Scientist: What surface does the binder cover on this target, a bacterial TrmB N-terminal domain-containing transcription regulator?

Target: MDHQELLQSLGLSKNEAKIYETLLRQGEVGVGVISEKSGVHRRNVYDSLNRLMEKGLVFEIVESTENKYQACEPRKLSEIVIEKLEAVDKALPELEKLHFSTPSTYRVHTYRGKEGWKQYMRDIIKTGEPFYSIGAQGAWLDERVKSFIPSFLQQMKAKKIPMHHLFDYEVKENNHPIIKEVGKNYRFLPKKYATTSGIDIFGDHVNIMHHQHLGQVGTDDDITFTVIVNKNLADSFRTWFQFMWDMCPKN

Starting binder: SKKREKAKEKIIKKLEDFLEDLQKKVKKKSNPGSKDLLDIAKDIIKEFKKMVDQMPDDKDDEDDEEFIKSIEMFANFMLKKMKKFLKPVIENNS

The two are predicted to dock like this:
């Protein structure tokens, strides 16, 4: 995420982000330099400076002629995030009461894009139940999403959630790096069972993910997949996992 | 909605056709040890059919296309993978 995207994700407008980054580079300067270096028209600079000062990211230096402005230490951005987290944490009990318990009728949801992939991983951790995969193909190491994996694995380890993988034959044939990431609880399916899809089971969740290439989530253009939440279905898929697991050689 | 009901019927028919075909193939070939895999496949399809039949009909029509597509894709991938895993059992140890 570049600096402009980061700043806007924290609540800054496009103009505020341009001006803030300009002030980080230029130091203590007046509106004229800010306008020139940020590319924000002069008439819009004052409004953005006022909003940045309200957020505590910029301060005004009062002088006898023209006032100057300077960015606060970038550490201030971290303090803003912490304050937002604390506010969310205080509100969570009430928000959870508003969120009506999901009845047995909510049985399907879709994960989309990088944020959907992160939510999928958070759901695995949230269940706290053992993870099983039939025909795993290293999708966790897809370049578009692999940056999330160190944190995920750390959390799985901290909660002592076991993972059991039946890797697709192509994973073995290509010595895919995913083998080194999942610990010792894995086996390889014979070549005759090779497919282009994997099935994940965790708690009451079942996911089937199709992929075009080894080590890929979905397709080149699309990270979208559907998860079914159904205890009886998940139990049936775990029975399938166990049957295949017992047939495959130990490593 | 009527669109969702038609999609449910289509999915259920596909699952039933798959089971019927599978049962014919297993019945023609007396393979020891294939019963467990067939029973697992039947249980999965039974639970999937039950889930599809119980899906709520109270969503907006615009959301139905994406929802229907997602369920059809899941069913297609599930059946394709089941067929691949059951093929060695059905074809005997030849």
């Amino acid at each position: 995420m570049d600096h402009q995207e980061l700043l806007q994700s924290l609540g800054l407008s496009k103009n505020e982000a341009k001006i803030y980054e300009t002030l980080l580079r230029q130091g203590e300067v007046g509106v004229g330099v800010i306008s020139e270096k940020s590319g924000v028209h002069r008439r819009n600079v004052y409004d953005s400076l006022n909003r940045l000062m309200e957020k505590g990211l910029v301060f005004e230096i009062v002088e006898s002629t023209e006032n100057k402005y300077q960015a606060c230490e970038p550490r201030k951005l971290s303090e803003i995030v912490i304050e937002k987290l604390e506010a969310v944490d205080k509100a969570l009990p009430e928000l959870e009461k508003l969120h009506f318990s999901t009845p047995s009728t909510y049985r399907v949801h879709t994960y989309r894009g990088k944020e959907g992939w992160k939510q999928y991983m958070r759901d695995i951790i949230k269940t706290g139940e053992p993870f099983y995969s039939i025909g795993a193909q290293g999708a966790w190491l897809d370049e578009r999403v692999k940056s999330f994996i160190p944190s995920f694995l750390q959390q799985m380890k901290a909660k002592k959630i076991p993972m059991h993988h039946l890797f697709d034959y192509e994973v073995k044939e290509n010595n895919h790096p995913i083998i080194k990431e999942v610990g010792k609880n894995y086996r390889f399916l014979p070549k005759k069972y090779a497919t282009t899809s994997g099935i994940d089971i965790f708690g009451d969740h079942v996911n089937i993910m199709h992929h075009q290439h080894l080590g890929q989530v979905g397709t080149d253009d699309d990270i979208t997949f559907t998860v079914i939440v159904n205890k009886n279905l998940a139990d049936s898929f775990r029975t399938w996992f166990q049957f295949m697991w017992d047939m495959c050689p130990k490593n | 909605s009527k669109k969702r009901e038609k999609a449910k019927e289509k999915i259920i028919k596909k699952l039933e056709d798959f089971l019927e075909d599978l049962q014919k193939k297993v019945k023609k070939k007396s393979n020891p040890g294939s019963k467990d895999l067939l029973d697992i496949a039947k249980d999965i399809i039974k639970e999937f059919k039950k889930m599809v039949d119980q899906m709520p009909d109270d969503k907006d029509d615009e959301d139905d296309e994406e929802f229907i597509k997602s369920i059809e894709m899941f069913a297609n991938f599930m059946l394709k993978k089941m067929k691949k895993f059951l093929k060695p059992v059905i074809e005997n140890n030849s």

Colleague: Its second and third helices cover a largely hydrophobic patch of strands and helices, bordered by polar loops. Here, residues numbered above 100 are the target's and the rest are the binder's. Nothing is measured: the structures and all effects on binding are computed.

Scientist: Say the first trial introduces E72D and F77D. E72 has no steady contact, while F77 rests on target I208 and H210. Gain, loss, or no real change?

Colleague: A large predicted loss. D72 still has no steady partner. D77 hydrogen-bonds to H210 but leaves I208. Trading a ring for a charge beside hydrophobic surface is probably costly, though the mutations come together.

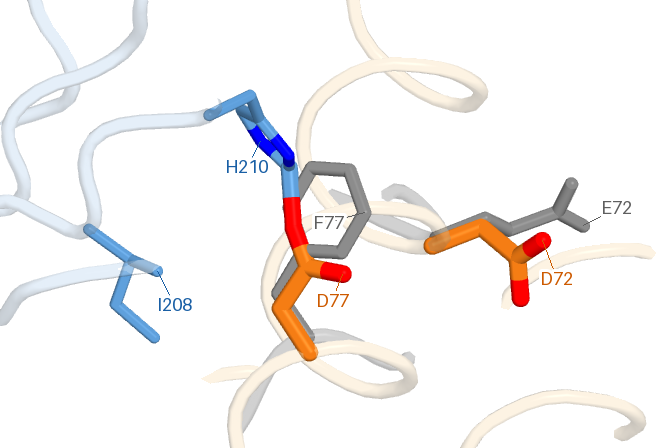
F77D and E72D with target I208 and H210, showing old side chains in gray, new ones in orange and target residues in blue. Each close-up shows one of several predicted models, with close polar atoms joined by dashes; some don't hold up in repeat predictions, and the text doesn't count them.

Scientist: E47 lies against target N232 and L233, and F67 grazes V108. Does the E47M, F67H variant bind more tightly than the reference, our best design so far?

Colleague: No, it is predicted to bind far less tightly. The binder has no reliable modelled placement, so contacts cannot explain why. The starting design remains the reference.

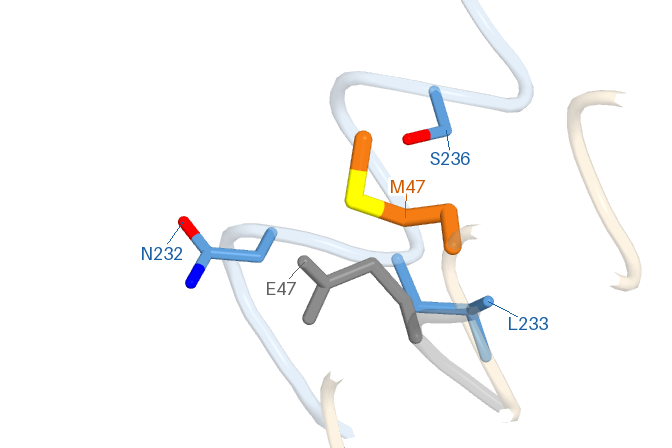
E47M with target N232, L233 and S236.

Scientist: Consider L37A with K81R. L37 touches target F243. K81 contacts I134, I199 and W240, and hydrogen-bonds to T195 and the S197 backbone. Worth it?

Colleague: Probably, yes. A gain in binding is predicted, and both mutations enter the reference. A37 only brushes F243. R81 keeps T195, I199 and W240 and bonds to the Y193 backbone. Arginine may suit this spot by offering a nonpolar stem and several hydrogen-bond donors for the loop. New bonds also join D43 to S236 and the Q54 and M55 backbones to Y106, so the credit is uncertain.

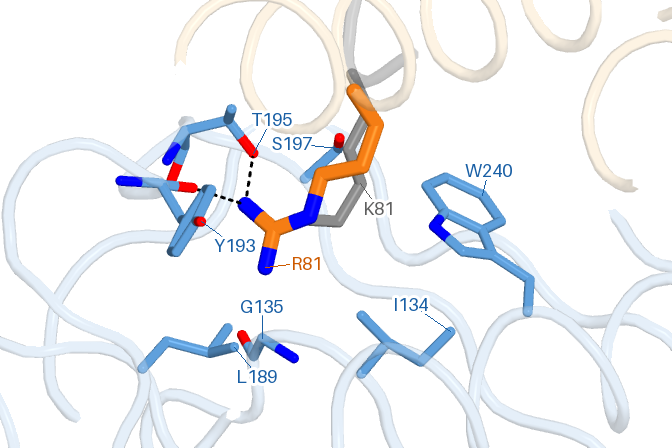
K81R with target residues including Y193, T195, S197 and W240.

Scientist: Suppose we add F77W and M82A. F77 now touches target S197, I208 and H210, and M82 touches W240. Which way does binding go?

Colleague: Sharply down, in the prediction. W77 shifts toward G198, I199 and F237, leaving I208 and H210. A82 still touches W240, but the backbone bonds to Y106 disappear. The larger ring may reseat the binder, while alanine offers W240 less surface.

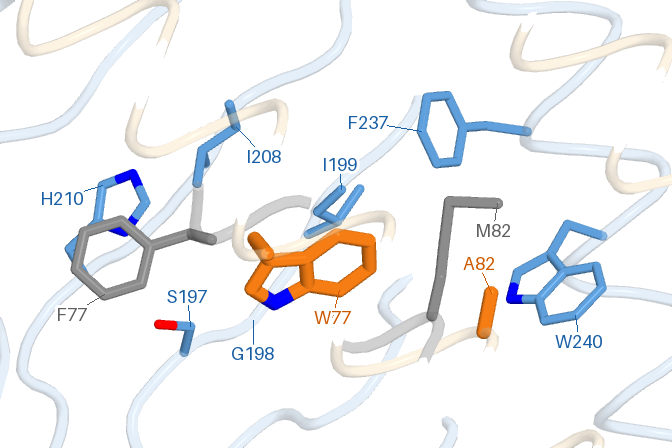
F77W and M82A with target residues including I199, I208, H210, F237 and W240.

Scientist: A37 skims target F243, and S70 hydrogen-bonds to T110. Is binding tighter with A37V and S70L?

Colleague: No, it is expected to be much weaker. V37 makes fuller contact with F243, and L70 touches T110 but cannot bond through its side chain. Losing that polar pairing is a plausible cause, though valine could contribute.

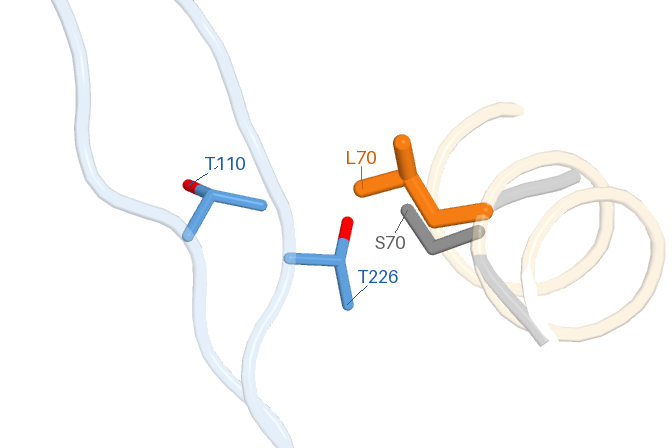
S70L with target T110 and T226.

Scientist: Are M51I and F74L worth making? M51 contacts target Y106 and I228, and F74 spans V206, I208, T226 and I228.

Colleague: Probably not; predicted binding falls steeply. I51 keeps Y106 and exchanges I228 for N230 and L233. L74 retains only I208 and I228. Leucine may be too small to cover these strands, but this trial cannot separate the mutations.

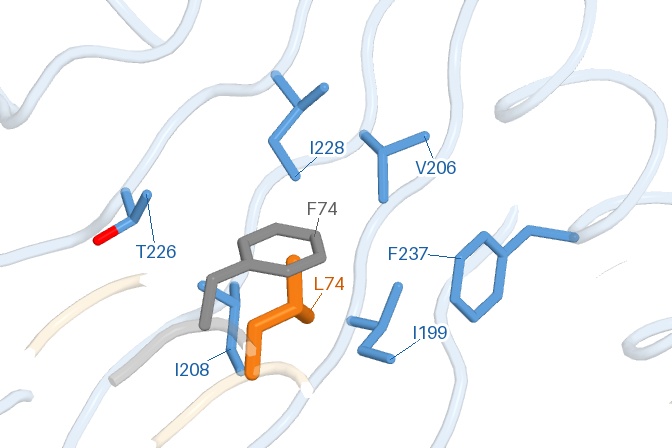
F74L with target residues including V206, I208, T226 and I228.

Scientist: Take D63N and M73I. D63 has no lasting contact, and M73 leans on target H210. Gain, loss, or neither?

Colleague: No real change is predicted, so the reference stays. Neither new residue holds a steady contact, which suggests that the touch between M73 and H210 is dispensable.

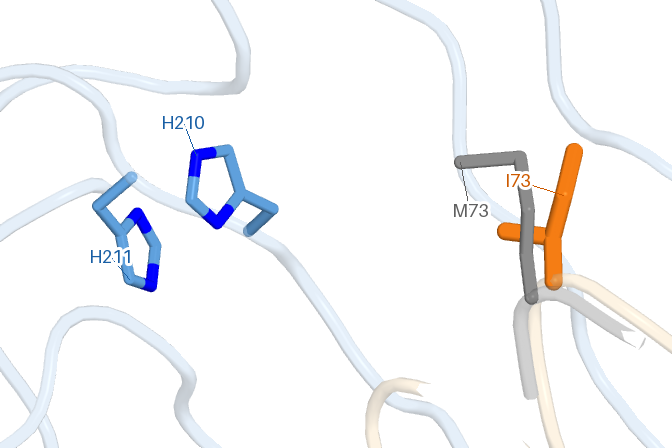
M73I with target H210 and H211.

Scientist: Q54 rests on target Y106 and bonds to it through the backbone, while F74 covers its strand patch. Does Q54S with F74L tighten binding?

Colleague: No, the modelled binding is far weaker. S54 touches Y106 without the bond, and L74 again loses V206 and T226. The same gap with a different partner mutation strengthens the suspicion against leucine here.

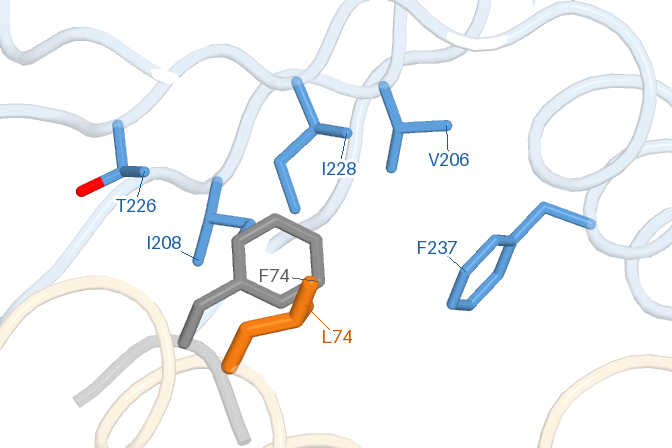
F74L with target V206, I208, T226, I228 and F237.

Scientist: How about P56L with F85L? P56, in a loop, grazes target Y106. F85 reaches Y193, W240, F243, M244 and M247. Worthwhile?

Colleague: Probably not; a large drop in binding is predicted. L56 has no steady contact. L85 gains L189 but loses F243 and M247, and R81 leaves W240. This aromatic and methionine-rich patch may prefer a broad ring, although replacing proline could also loosen the binder's loop.

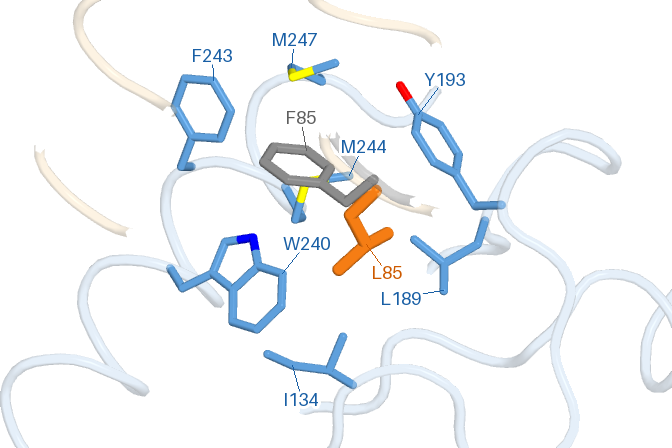
F85L with target residues including L189, W240, F243 and M247.

Scientist: Say we combine M51I with P88G. M51 sits on target Y106 and I228, and P88 on K192 and Y193. Gain, loss, or no change?

Colleague: A predicted gain, and both join the reference. I51 again contacts Y106, N230 and L233, while G88 scarcely touches proline's former partners. F74 gains F237, K80 bonds to T196 and N92 to K192, though D43 loses its S236 bond. Removing a helical proline may let that end settle. Neither mutation is isolated, but I51 evidently can be accommodated, which points further toward F74L in its earlier loss.

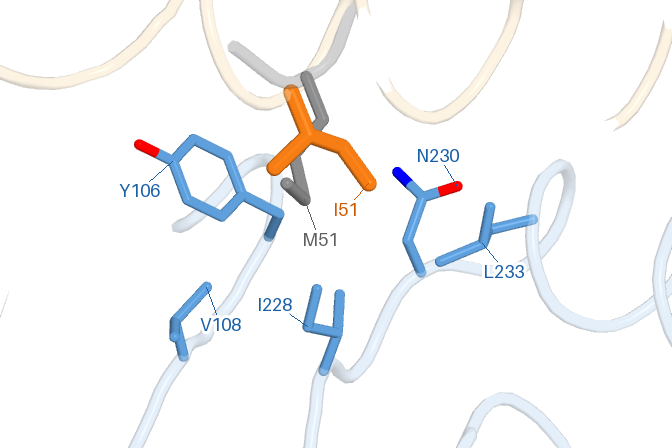
M51I with target residues including Y106, I228, N230 and L233.

Scientist: F74 now reaches target L233 and F237 as well as the strands. R81 contacts I134, I199 and W240, and bonds to T195 and the Y193 and S197 backbones. Does F74M with R81E bind more tightly?

Colleague: No, far less tightly, by prediction. M74 keeps only I208, T226 and I228. E81 still bonds to T195 and S197 but loses Y193 and the hydrophobic partners. Both positions cover less nonpolar surface, and either that or the reversed charge could be responsible.

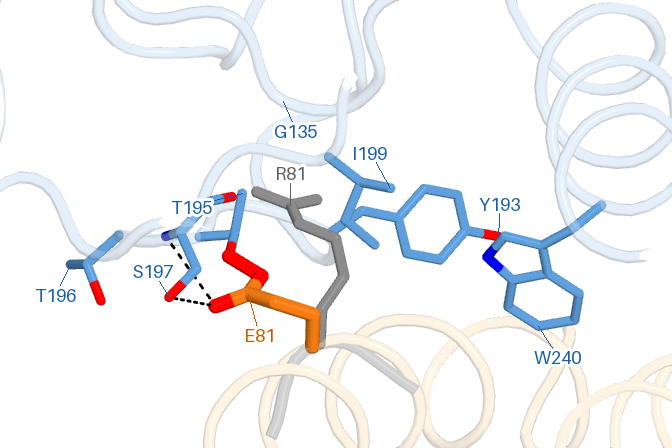
R81E with target residues including Y193, T195, S197, I199 and W240.

Scientist: Next, F67Q and R81I. F67 touches target V108, and R81 has that network around T195. Worth it?

Colleague: Not for binding; no real change is expected, and the reference stands. I81 touches only S197 and I199, without hydrogen bonds. Q67 keeps V108 and bonds to Y106, while F85 gains I134 and L189. These additions may compensate, so arginine's network seems replaceable in this combination.

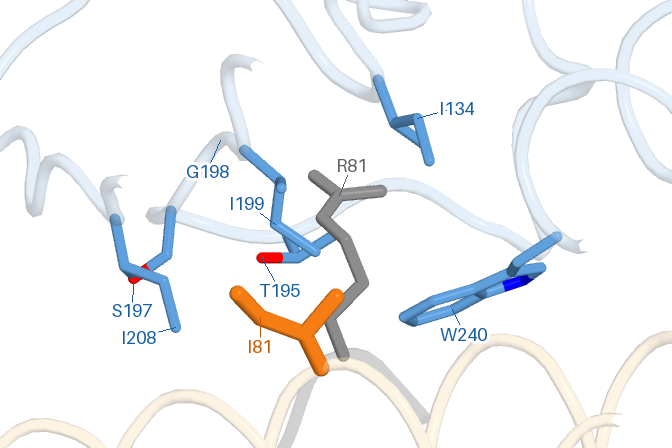
R81I with target residues including I134, T195, S197, I199 and W240.

Scientist: Suppose we pair A37V with F74L. A37 now rests on target F243, and F74 bridges the strands and the neighboring helix. What happens to binding?

Colleague: A large loss is predicted, with no dependable binding arrangement to interpret. Both mutations have appeared in earlier losses, so neither can take the blame alone.

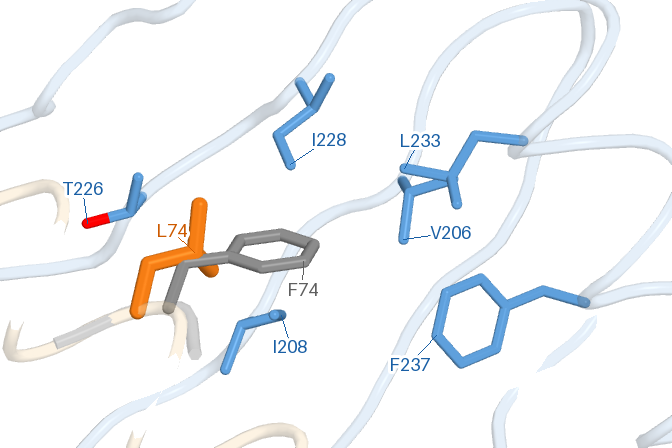
F74L with target V206, I208, T226, I228, L233 and F237.

Scientist: I51 contacts target Y106, N230 and L233, and Q54 bonds to T105 and Y106. Is the I51V, Q54H variant tighter?

Colleague: No, it is predicted to bind about as tightly, leaving the reference unchanged. V51 swaps L233 for I228, and H54 has no steady contact. A smaller branched side chain apparently serves at 51, and Q54's bonds look optional.

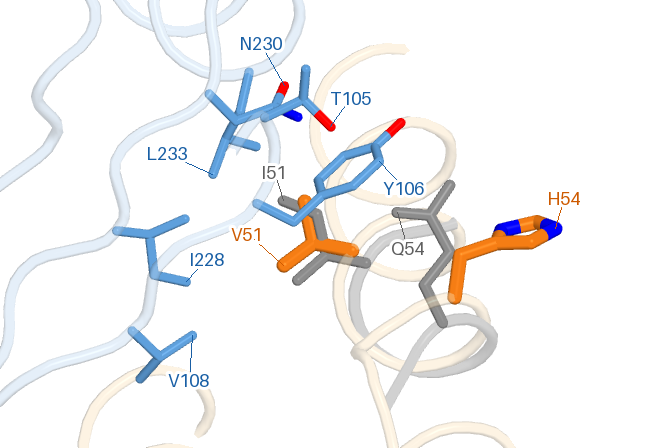
I51V and Q54H with target residues including T105, Y106, I228, N230 and L233.

Scientist: Would I44F with R81L pay off? I44 sits against target S236, F237 and W240, and R81 links the T195 loop to I134, I199 and W240.

Colleague: Probably not; computed binding falls sharply. F44 keeps F237 and gains L233 but leaves S236 and W240. L81 touches only I199. Since isoleucine was tolerated at 81, lost hydrogen bonds alone are an unconvincing explanation. Crowding at 44 or leucine's different shape may matter.

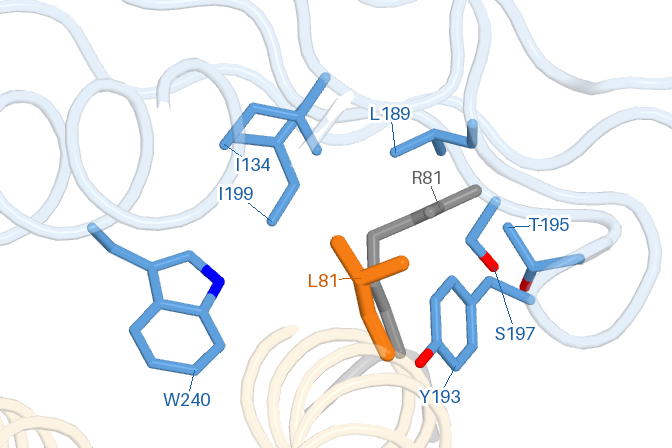
R81L with target residues including Y193, T195, I199 and W240.

Scientist: Say we make D43N and M55A. D43 brushes target S236, and M55 bonds to Y106 through its backbone. Gain, loss, or no real change?

Colleague: No real change is predicted, so neither is kept. N43 bonds to S236 without evident benefit. A55 preserves the Y106 bond, as one might expect of a backbone interaction.

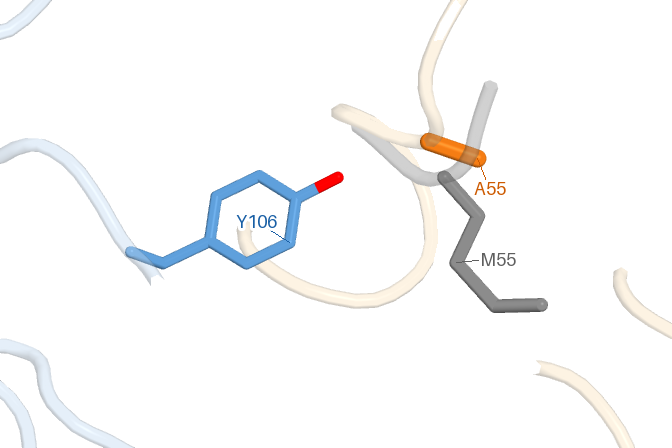
M55A with target Y106.

Scientist: Which design comes out best overall?

Colleague: The one carrying L37A, M51I, K81R and P88G. It is predicted to bind far better than the start, with a confidently modelled interface.

Final binder: SKKREKAKEKIIKKLEDFLEDLQKKVKKKSNPGSKDALDIAKDIIKEFKKIVDQMPDDKDDEDDEEFIKSIEMFANFMLKRMKKFLKGVIENNS

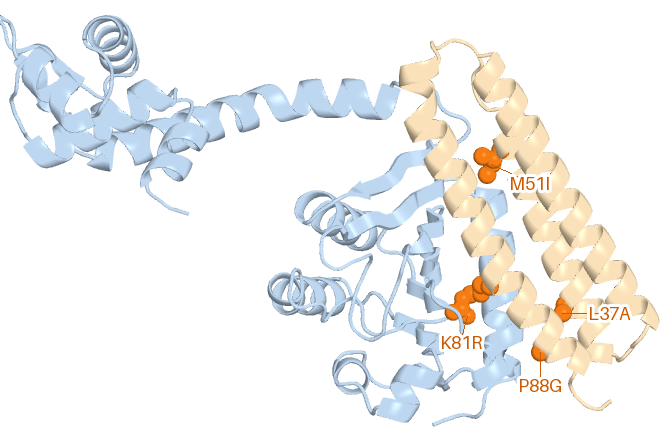
The final complex, with the target pale blue, the binder pale orange and side chains that differ from the start as orange spheres.

Scientist: So what does this target want from a binder?

Colleague: The predictions favor a hydrophobic core built on phenylalanines: F74 across target V206, I208, T226 and I228, F77 against I208 and H210, and F85 beside W240, F243 and M244. I40, I44, M78 and M82 add aliphatic cover along the helix bearing F237 and W240.

Around that core, they favor alanine at 37, isoleucine or valine at 51, glycine at 88 alongside I51, and a serine at 70 that can bond to T110. Arginine suits 81, bridging the polar loop and hydrophobic surface, though isoleucine with Q67 does about as well. Side chains at 43, 55, 63 and 73 look more forgiving.

They argue against shrinking 74 or 85, putting a charge or a larger ring at 77, and adding bulk at 44. Glutamate or leucine at 81, valine at 37 and the E47M, F67H pair also accompany predicted losses. Every trial changes two residues, so these preferences are inferences, best supported for keeping F74.